# Shaping a minibinder for a DUF2383 protein

The target is a DUF2383 domain-containing protein from Alphaproteobacteria, possibly just one domain of it.

Target sequence: MIDDATARNVRDAFDVIEEAYEFMLAYAAQGRRREGADGAGPSQIRRFLQRFRSATESLTSLLEGIPDDDAGGAFRERWLTDIQAVQSVIDMLLAQPSITSEMIDNTNGLIVMRSLLTELFFADQVMLPKR

Its site is mostly helical. Acidic Asp15, Glu18, Glu22 and Asp124 and basic Arg114 and Arg131 accompany a packing surface that includes Phe14, Tyr21, Leu25, Ala26 and Phe121. The 92-residue binder faces it mainly with helices 1 and 3.

Starting binder sequence: SRKEFLKEQVDFKDDAVKRFAEAAEKAKGAGGVEELKVEADKVEGEVRDAAAKLKAVANSENRPDYITALEELQAHIGAFQKGLDKAEELAS

Modelled complex:
Amino acid sequence: MIDDATARNVRDAFDVIEEAYEFMLAYAAQGRRREGADGAGPSQIRRFLQRFRSATESLTSLLEGIPDDDAGGAFRERWLTDIQAVQSVIDMLLAQPSITSEMIDNTNGLIVMRSLLTELFFADQVMLPKR
Amino acid sequence: SRKEFLKEQVDFKDDAVKRFAEAAEKAKGAGGVEELKVEADKVEGEVRDAAAKLKAVANSENRPDYITALEELQAHIGAFQKGLDKAEELAS
């Protein structure tokens, strides 16, 4: 049984991922051939990707606290594997000298991105206590 | 916030609509411009409908409904942007 504090922390990570995905969808729609400057620090697309990545680290830690069983263990293993793949995709994007809308559009279309979102939807309804 | 994000997307689309009108006027007489105008009007309607759907679910705790509406909106905004890019190419 997942306690209320853990559930809130998981849902906070979901909110961060949702917000980053919102921006990624908007960025993909903008048709950028090169990344714009946003002042002295990283661009907005890089800030949202970094937030996304940090939220996945929080999820990894939270999932480690969930009891292992036959059905729950298989789901948790799949979820952790998809998180690692998304982290790798984000790291590859952050390594680019310029992040284009086409790169983000292709990222948004990755099956593993959809899988991660679907796992979040499932967890929110089936694993976490009701709000 | 979801509400602030929606406002930003509507503002982005409204700006794109203004830029399209300017580009299409500048390209008046070029082959394909009238077809672009017809498609842009259709897509603008689709953006408005998708934005209304997203607004209707913005306060919902149902993430799948919100994400679905969000993806639909951004797909239509992206389609409008492609039409704008074509109009600006014709105008240049």
């Amino acid at each position: 049984m997942i306690d209320d504090a853990t559930a809130r922390n998981v849902r906070d990570a979901f909110d961060v991922i949702e917000e980053a995905y919102e921006f990624m969808l908007a960025y993909a729609a903008q048709g950028r051939r090169r990344e714009g400057a946003d002042g002295a620090g990283p661009s907005q697309i890089r800030r949202f990707l970094q937030r996304f990545r940090s939220a996945t680290e929080s999820l990894t830690s939270l999932l480690e606290g969930i009891p292992d069983d036959d059905a729950g263990g298989a789901f948790r293993e799949r979820w952790l594997t998809d998180i690692q793949a998304v982290q790798s995709v984000i790291d590859m994007l952050l390594a680019q000298p310029s992040i284009t809308s086409e790169m983000i559009d292709n990222t948004n279309g990755l099956i593993v991105m959809r899988s991660l979102l679907t796992e979040l939807f499932f967890a929110d309804q089936v694993m976490l206590p009701k709000r | 916030s979801r509400k602030e994000f929606l406002k930003e997307q509507v503002d982005f689309k409204d700006d794109a609509v203004k830029r399209f009108a300017e580009a299409a006027e500048k390209a008046k007489g070029a082959g394909g411009v009238e077809e672009l105008k017809v498609e842009a009007d259709k897509v603008e309607g689709e953006v408005r409908d998708a934005a209304a759907k997203l607004k209707a679910v913005a306060n919902s705790e149902n993430r799948p409904d919100y994400i679905t509406a969000l993806e639909e909106l951004q797909a239509h905004i992206g389609a409008f942007q492609k039409g704008l890019d074509k109009a600006e190419e014709l105008a240049s």

Every structure and outcome here reflects a computer prediction of the interface rather than a laboratory measurement. Each round changes the best binder so far, the incumbent, and is judged against it. Changes carry forward only where stated.

## The central face and its acidic flank

Problem 1. What follows from changing glutamate 71 to phenylalanine in helix 3?

Solution. This is expected to reduce affinity greatly. Glu71 hydrogen-bonds to target Tyr21, touches Leu25 and forms a salt bridge with Arg114. Phenylalanine lies against target Tyr21, Arg114 and Leu117 in a shifted pose, but packing apparently cannot replace those polar bonds.

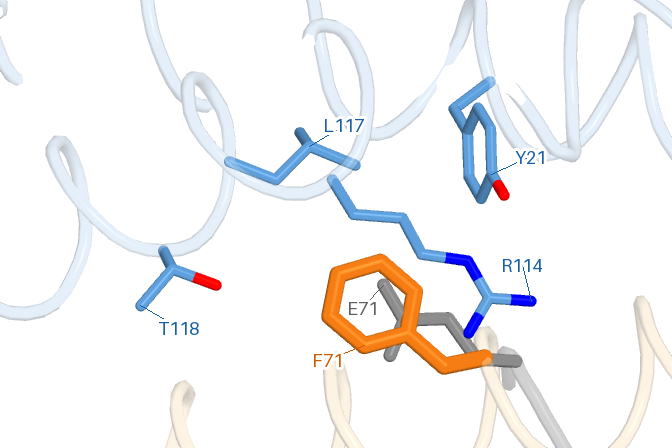
Glutamate 71 to phenylalanine, with the old side chain gray, the new one orange, and target Tyr21, Arg114, Leu117 and Thr118 blue. These views use one predicted model apiece and draw its polar contacts as dashes; some don't hold up in repeat predictions, and the text doesn't count them.

Problem 2. How does arginine 2 to tryptophan, in helix 1, fare?

Solution. Expected affinity falls sharply. Arg2 forms a salt bridge with target Glu18, which a neutral ring cannot do, and the variant has no reliable placement.

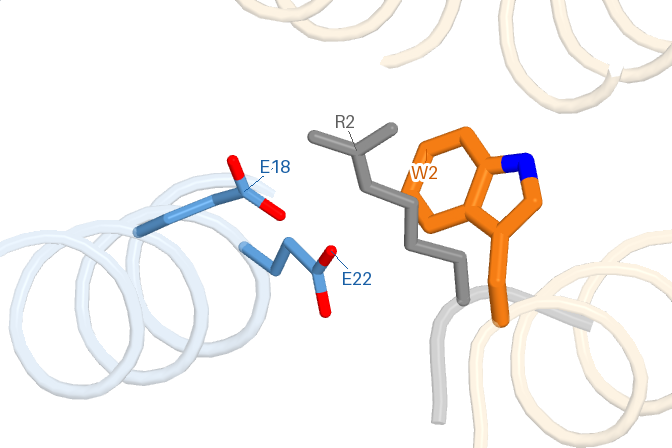
Arginine 2 to tryptophan, with target Glu18 and Glu22.

Problem 3. What about phenylalanine 5 to isoleucine in helix 1, with leucine 70 to lysine in helix 3?

Solution. The pair is expected to reduce affinity greatly. Phe5 rests on target Glu22 and Ala26, and Leu70 on target Glu22 and Leu25. The new pose is uncertain; losing the ring, burying a charge or both could be responsible.

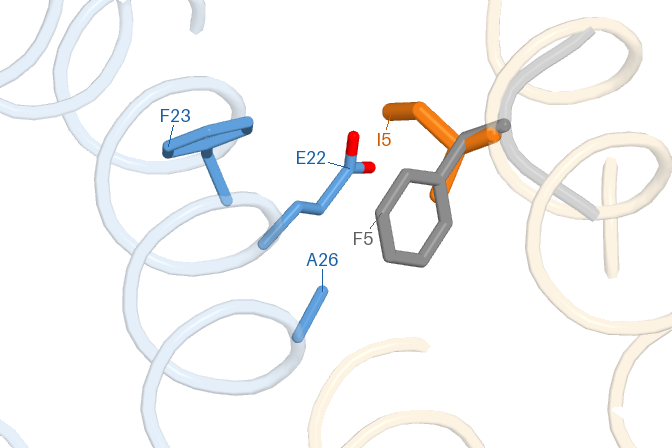
Phenylalanine 5 to isoleucine, with target Glu22, Phe23 and Ala26.

Problem 4. What does leucine 70 to valine do?

Solution. It is expected to enhance affinity, and Val70 joins the incumbent. Both side chains touch target Glu22 and Leu25, so the contacts leave the gain unexplained. A smaller nonpolar group may fit more comfortably.

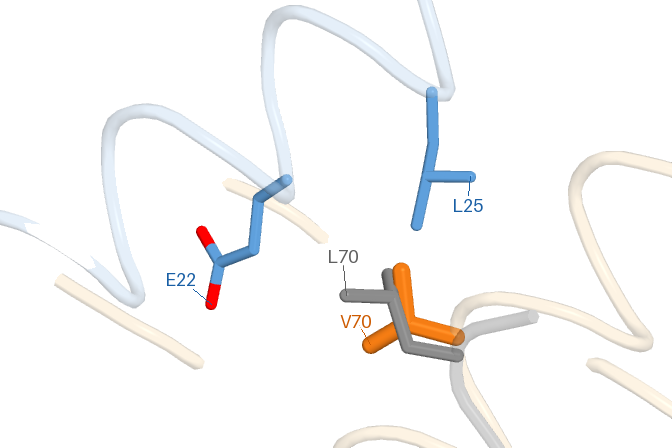
Leucine 70 to valine, with target Glu22 and Leu25.

## Around target Phe121

Problem 5. How does proline 64 to glutamine, early in helix 3, fare?

Solution. The change is expected to enhance affinity and is kept. Glutamine preserves proline's contact with target Phe121, while binder Val70 loses touch with target Glu22. A flexible polar residue may suit this spot, though no new contact shows why.

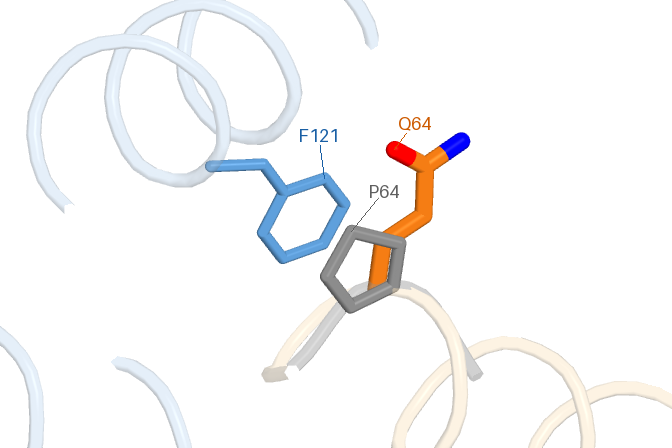
Proline 64 to glutamine, with target Phe121.

Problem 6. And glutamine 64 to asparagine?

Solution. Predicted affinity holds about level, so Gln64 stays. The shorter amide still reaches target Phe121, suggesting that either length serves.

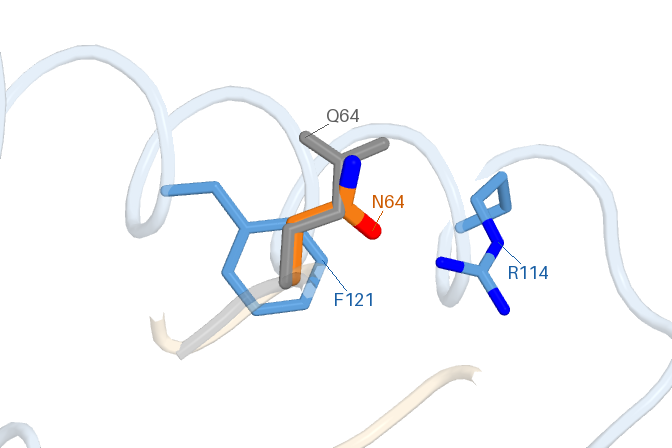
Glutamine 64 to asparagine, with target Arg114 and Phe121.

Problem 7. What comes of asparagine 62 to leucine in the loop, with isoleucine 67 to valine in helix 3?

Solution. Together they are expected to reduce affinity greatly. Asn62 only grazes target Gln125, whereas Ile67 nestles against target Glu18, Tyr21 and Phe121. No dependable pose emerges. Shortening Ile67 may loosen that packing, but neither change is tested alone.

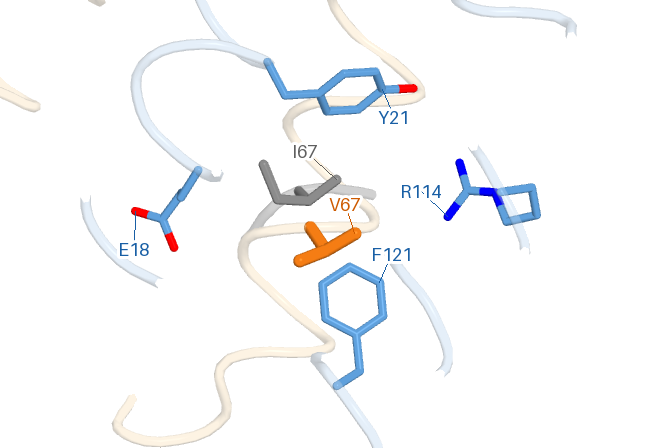
Isoleucine 67 to valine, with target Glu18, Tyr21, Arg114 and Phe121.

## Helix 1 opposite target Ala26

Problem 8. What is the effect of phenylalanine 5 to histidine?

Solution. A large reduction in affinity is expected, and the binder's placement becomes uncertain. Histidine's smaller, more polar ring probably covers target Glu22 and Ala26 less well than phenylalanine's does.

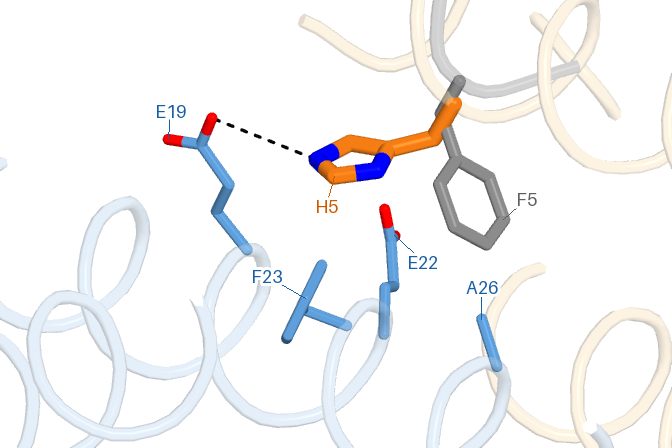
Phenylalanine 5 to histidine, with target Glu19, Glu22, Phe23 and Ala26.

Problem 9. One turn along, what about glutamine 9 to phenylalanine?

Solution. This is expected to reduce affinity sharply. Gln9 brushes target Ala26, and phenylalanine finds no lasting partner. Binder Phe12 and Gln81 both leave target Gln30, while binder Glu4 approaches the like-charged target Glu19, so the added bulk seems to disturb the wider interface.

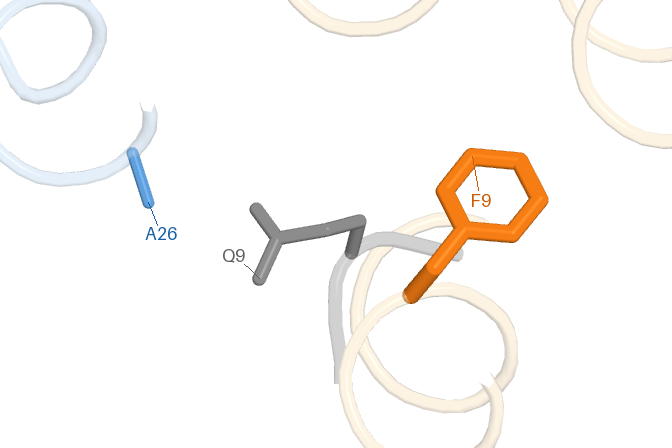
Glutamine 9 to phenylalanine, with target Ala26.

## The loop and the start of helix 3

Problem 10. How does glutamate 61 to aspartate fare?

Solution. Little change in affinity is expected, and the incumbent stands. Glu61 leans on target Arg131. Aspartate forms a salt bridge there and a backbone hydrogen bond with target Gln125, without evident benefit.

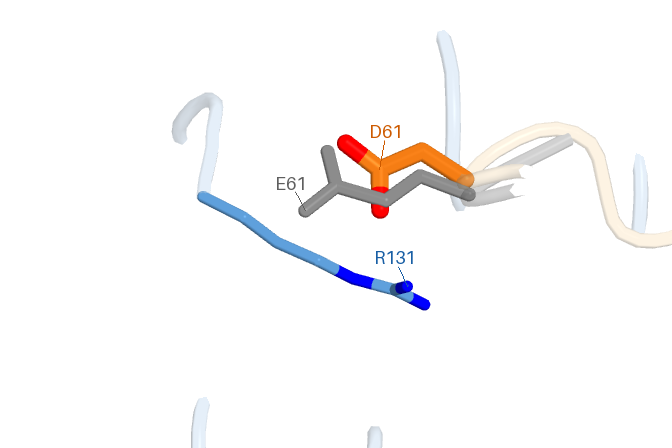
Glutamate 61 to aspartate, with target Arg131.

Problem 11. What does tyrosine 66 to arginine do?

Solution. It is expected to reduce affinity greatly. Tyr66 lies across target Glu18 and Glu22, hydrogen-bonding to the latter. Arginine offers a complementary charge yet yields no trustworthy pose, suggesting that the ring and hydroxyl matter more.

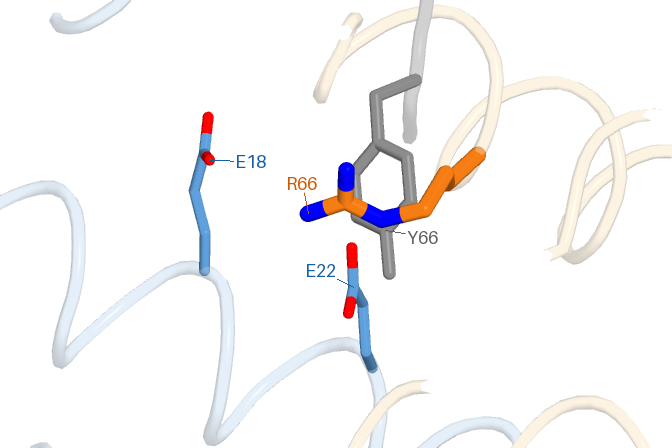
Tyrosine 66 to arginine, with target Glu18 and Glu22.

Problem 12. What about glutamine 64 to isoleucine?

Solution. Reduced affinity is expected. Isoleucine keeps target Phe121 and adds Leu117 and Thr118, but binder Arg63 and Ile67 both lose Phe121. Despite other new contacts nearby, the branched side chain may displace more useful packing.

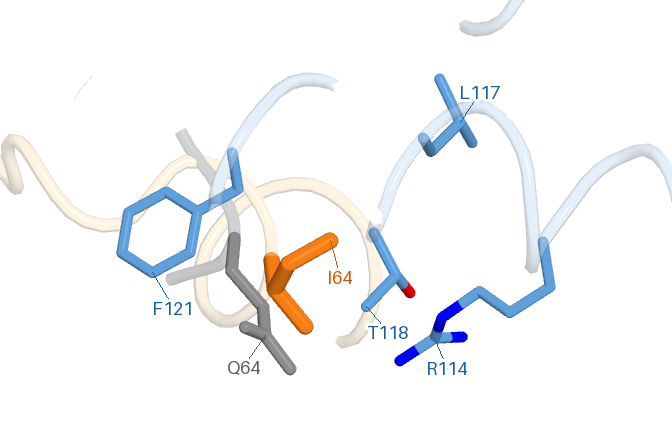
Glutamine 64 to isoleucine, with target Arg114, Leu117, Thr118 and Phe121.

## Across the helical face and its edges

Problem 13. What follows from phenylalanine 5 to methionine with glutamate 71 to tryptophan?

Solution. Expected affinity drops steeply, and the pose is unresolved. The binder gives up both its ring against target Glu22 and Ala26 and its carboxylate facing Tyr21 and Arg114. Either loss could contribute.

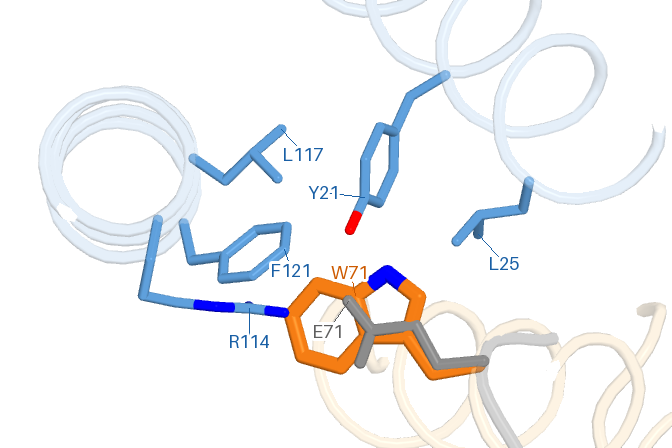
Glutamate 71 to tryptophan, with target Tyr21, Leu25 and Arg114.

Problem 14. How does phenylalanine 12 to glutamine, in helix 1, combine with isoleucine 67 to tryptophan?

Solution. The combination is expected to reduce affinity greatly. Tryptophan adds target Ile17 and Leu117 to isoleucine's partners. However, Gln12 hardly reaches target Gln30, where Phe12 rests; binder Gln81 loses that residue too, and binder Phe5 leaves target Ala26. Central crowding or a looser edge could explain this.

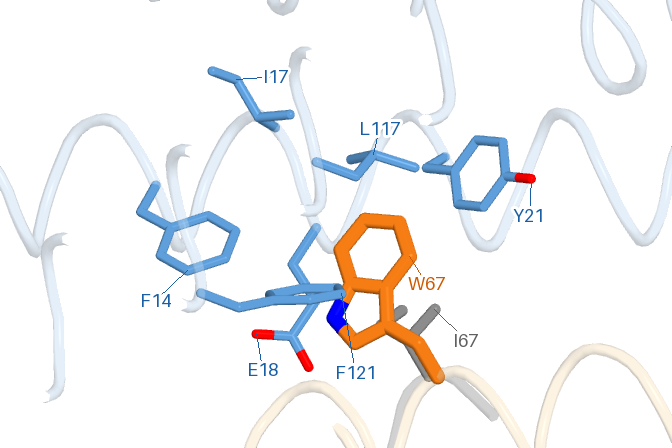
Isoleucine 67 to tryptophan, with target Ile17, Glu18, Tyr21, Leu117 and Phe121.

Problem 15. What about isoleucine 67 to methionine with glycine 78 to lysine, both in helix 3?

Solution. Affinity is expected to stay similar, and neither is kept. Methionine retains isoleucine's partners. Where glycine skims target Ala29, lysine packs against it and pairs with target Asp105, but binder Val70 loses target Leu25. Gains and losses may cancel.

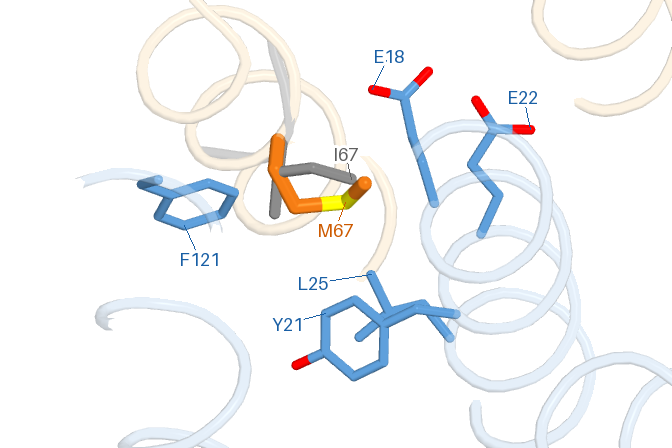
Isoleucine 67 to methionine, with target Glu18, Tyr21 and Phe121.

Problem 16. What comes of glutamate 61 to tryptophan, with glutamine 74 to lysine in helix 3?

Solution. These are expected to reduce affinity sharply. Glu61 meets target Arg131, and Gln74 covers target Leu25 and Ala26, but the variant cannot be placed reliably. Bulk in the loop or charge against a nonpolar patch may be the cost.

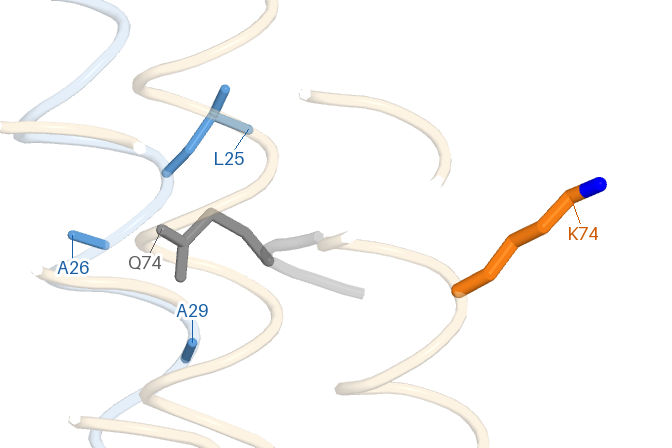
Glutamine 74 to lysine, with target Leu25, Ala26 and Ala29.

Problem 17. How does phenylalanine 12 to tyrosine fare with glutamate 61 to aspartate?

Solution. The pair is expected to enhance affinity, and both enter the incumbent. Tyr12 keeps a ring on target Gln30, while Asp61 replaces simple packing against target Arg131 with a salt bridge and a backbone hydrogen bond. Aspartate alone makes little difference in round 10, which points to tyrosine or the combination.

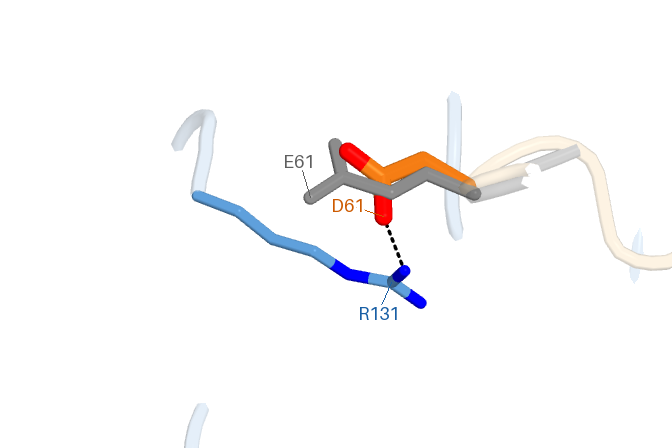
Glutamate 61 to aspartate, with target Arg131.

Problem 18. What does glutamine 74 to methionine do?

Solution. Predicted affinity is essentially unchanged, so Gln74 remains. Both cover target Leu25 and Ala26, suggesting that an uncharged chain of this size suffices.

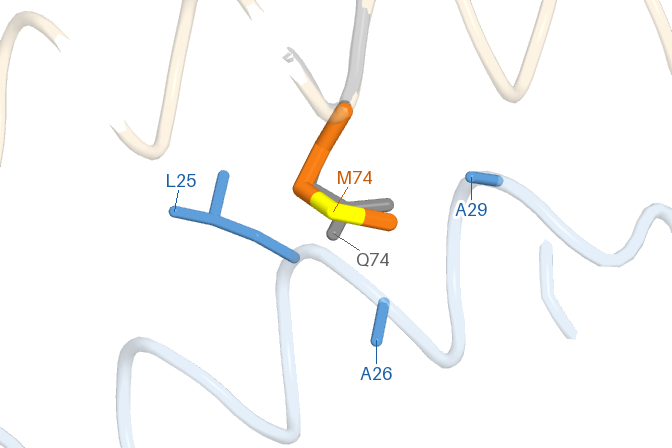
Glutamine 74 to methionine, with target Leu25, Ala26 and Ala29.

Problem 19. What about arginine 63 to isoleucine, in helix 3?

Solution. This is expected to reduce affinity greatly. Although close to the positive target Arg131, binder Arg63 forms salt bridges with target Asp15, Glu18 and Asp124 and lies against Phe14 and Phe121. Isoleucine leaves the pose uncertain, probably because it lacks both charge and reach.

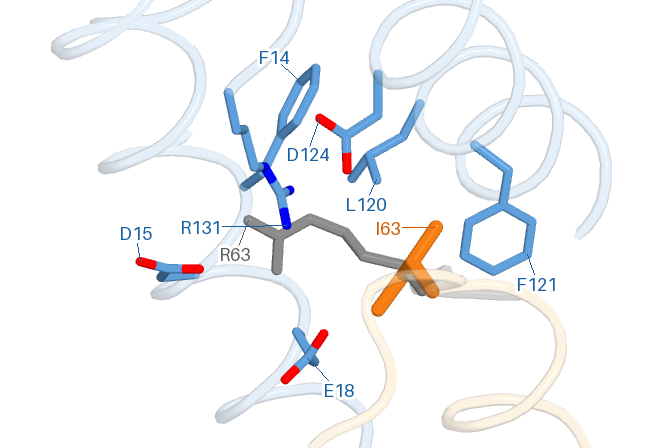
Arginine 63 to isoleucine, with target Phe14, Asp15, Glu18, Phe121 and Asp124.

## The whole interface

The best design comes from round 17 and carries Tyr12, Asp61, Gln64 and Val70. Its interface is confidently modelled, and together these changes are expected to enhance affinity greatly over the start.

Final binder sequence: SRKEFLKEQVDYKDDAVKRFAEAAEKAKGAGGVEELKVEADKVEGEVRDAAAKLKAVANSDNRQDYITAVEELQAHIGAFQKGLDKAEELAS

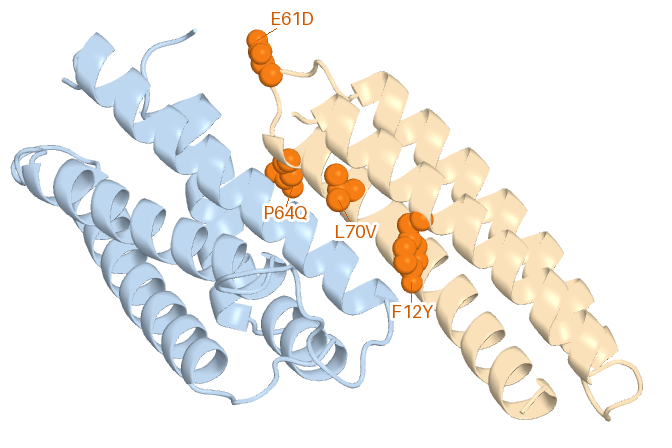
The final complex, with the target pale blue, the binder pale orange and side chains that differ from the start as orange spheres.

The predictions favor matched charges: binder Arg2 and Arg63 at the target's acidic patch, and binder Glu71 at target Tyr21 and Arg114. They also favor the binder's rings at Phe5, Tyr12 and Tyr66, an amide at 64 and compact valine at 70. Binder position 61 accepts either acid, 74 accepts glutamine or methionine, and 67 appears to suit a medium-sized nonpolar chain.

They argue against trading the binder's salt bridges for hydrophobic groups, putting histidine at 5 or arginine at 66, and adding a bulky ring at 9. Lysine at 70 or 74 and valine or tryptophan at 67 also look unfavorable, though that evidence comes only from paired changes.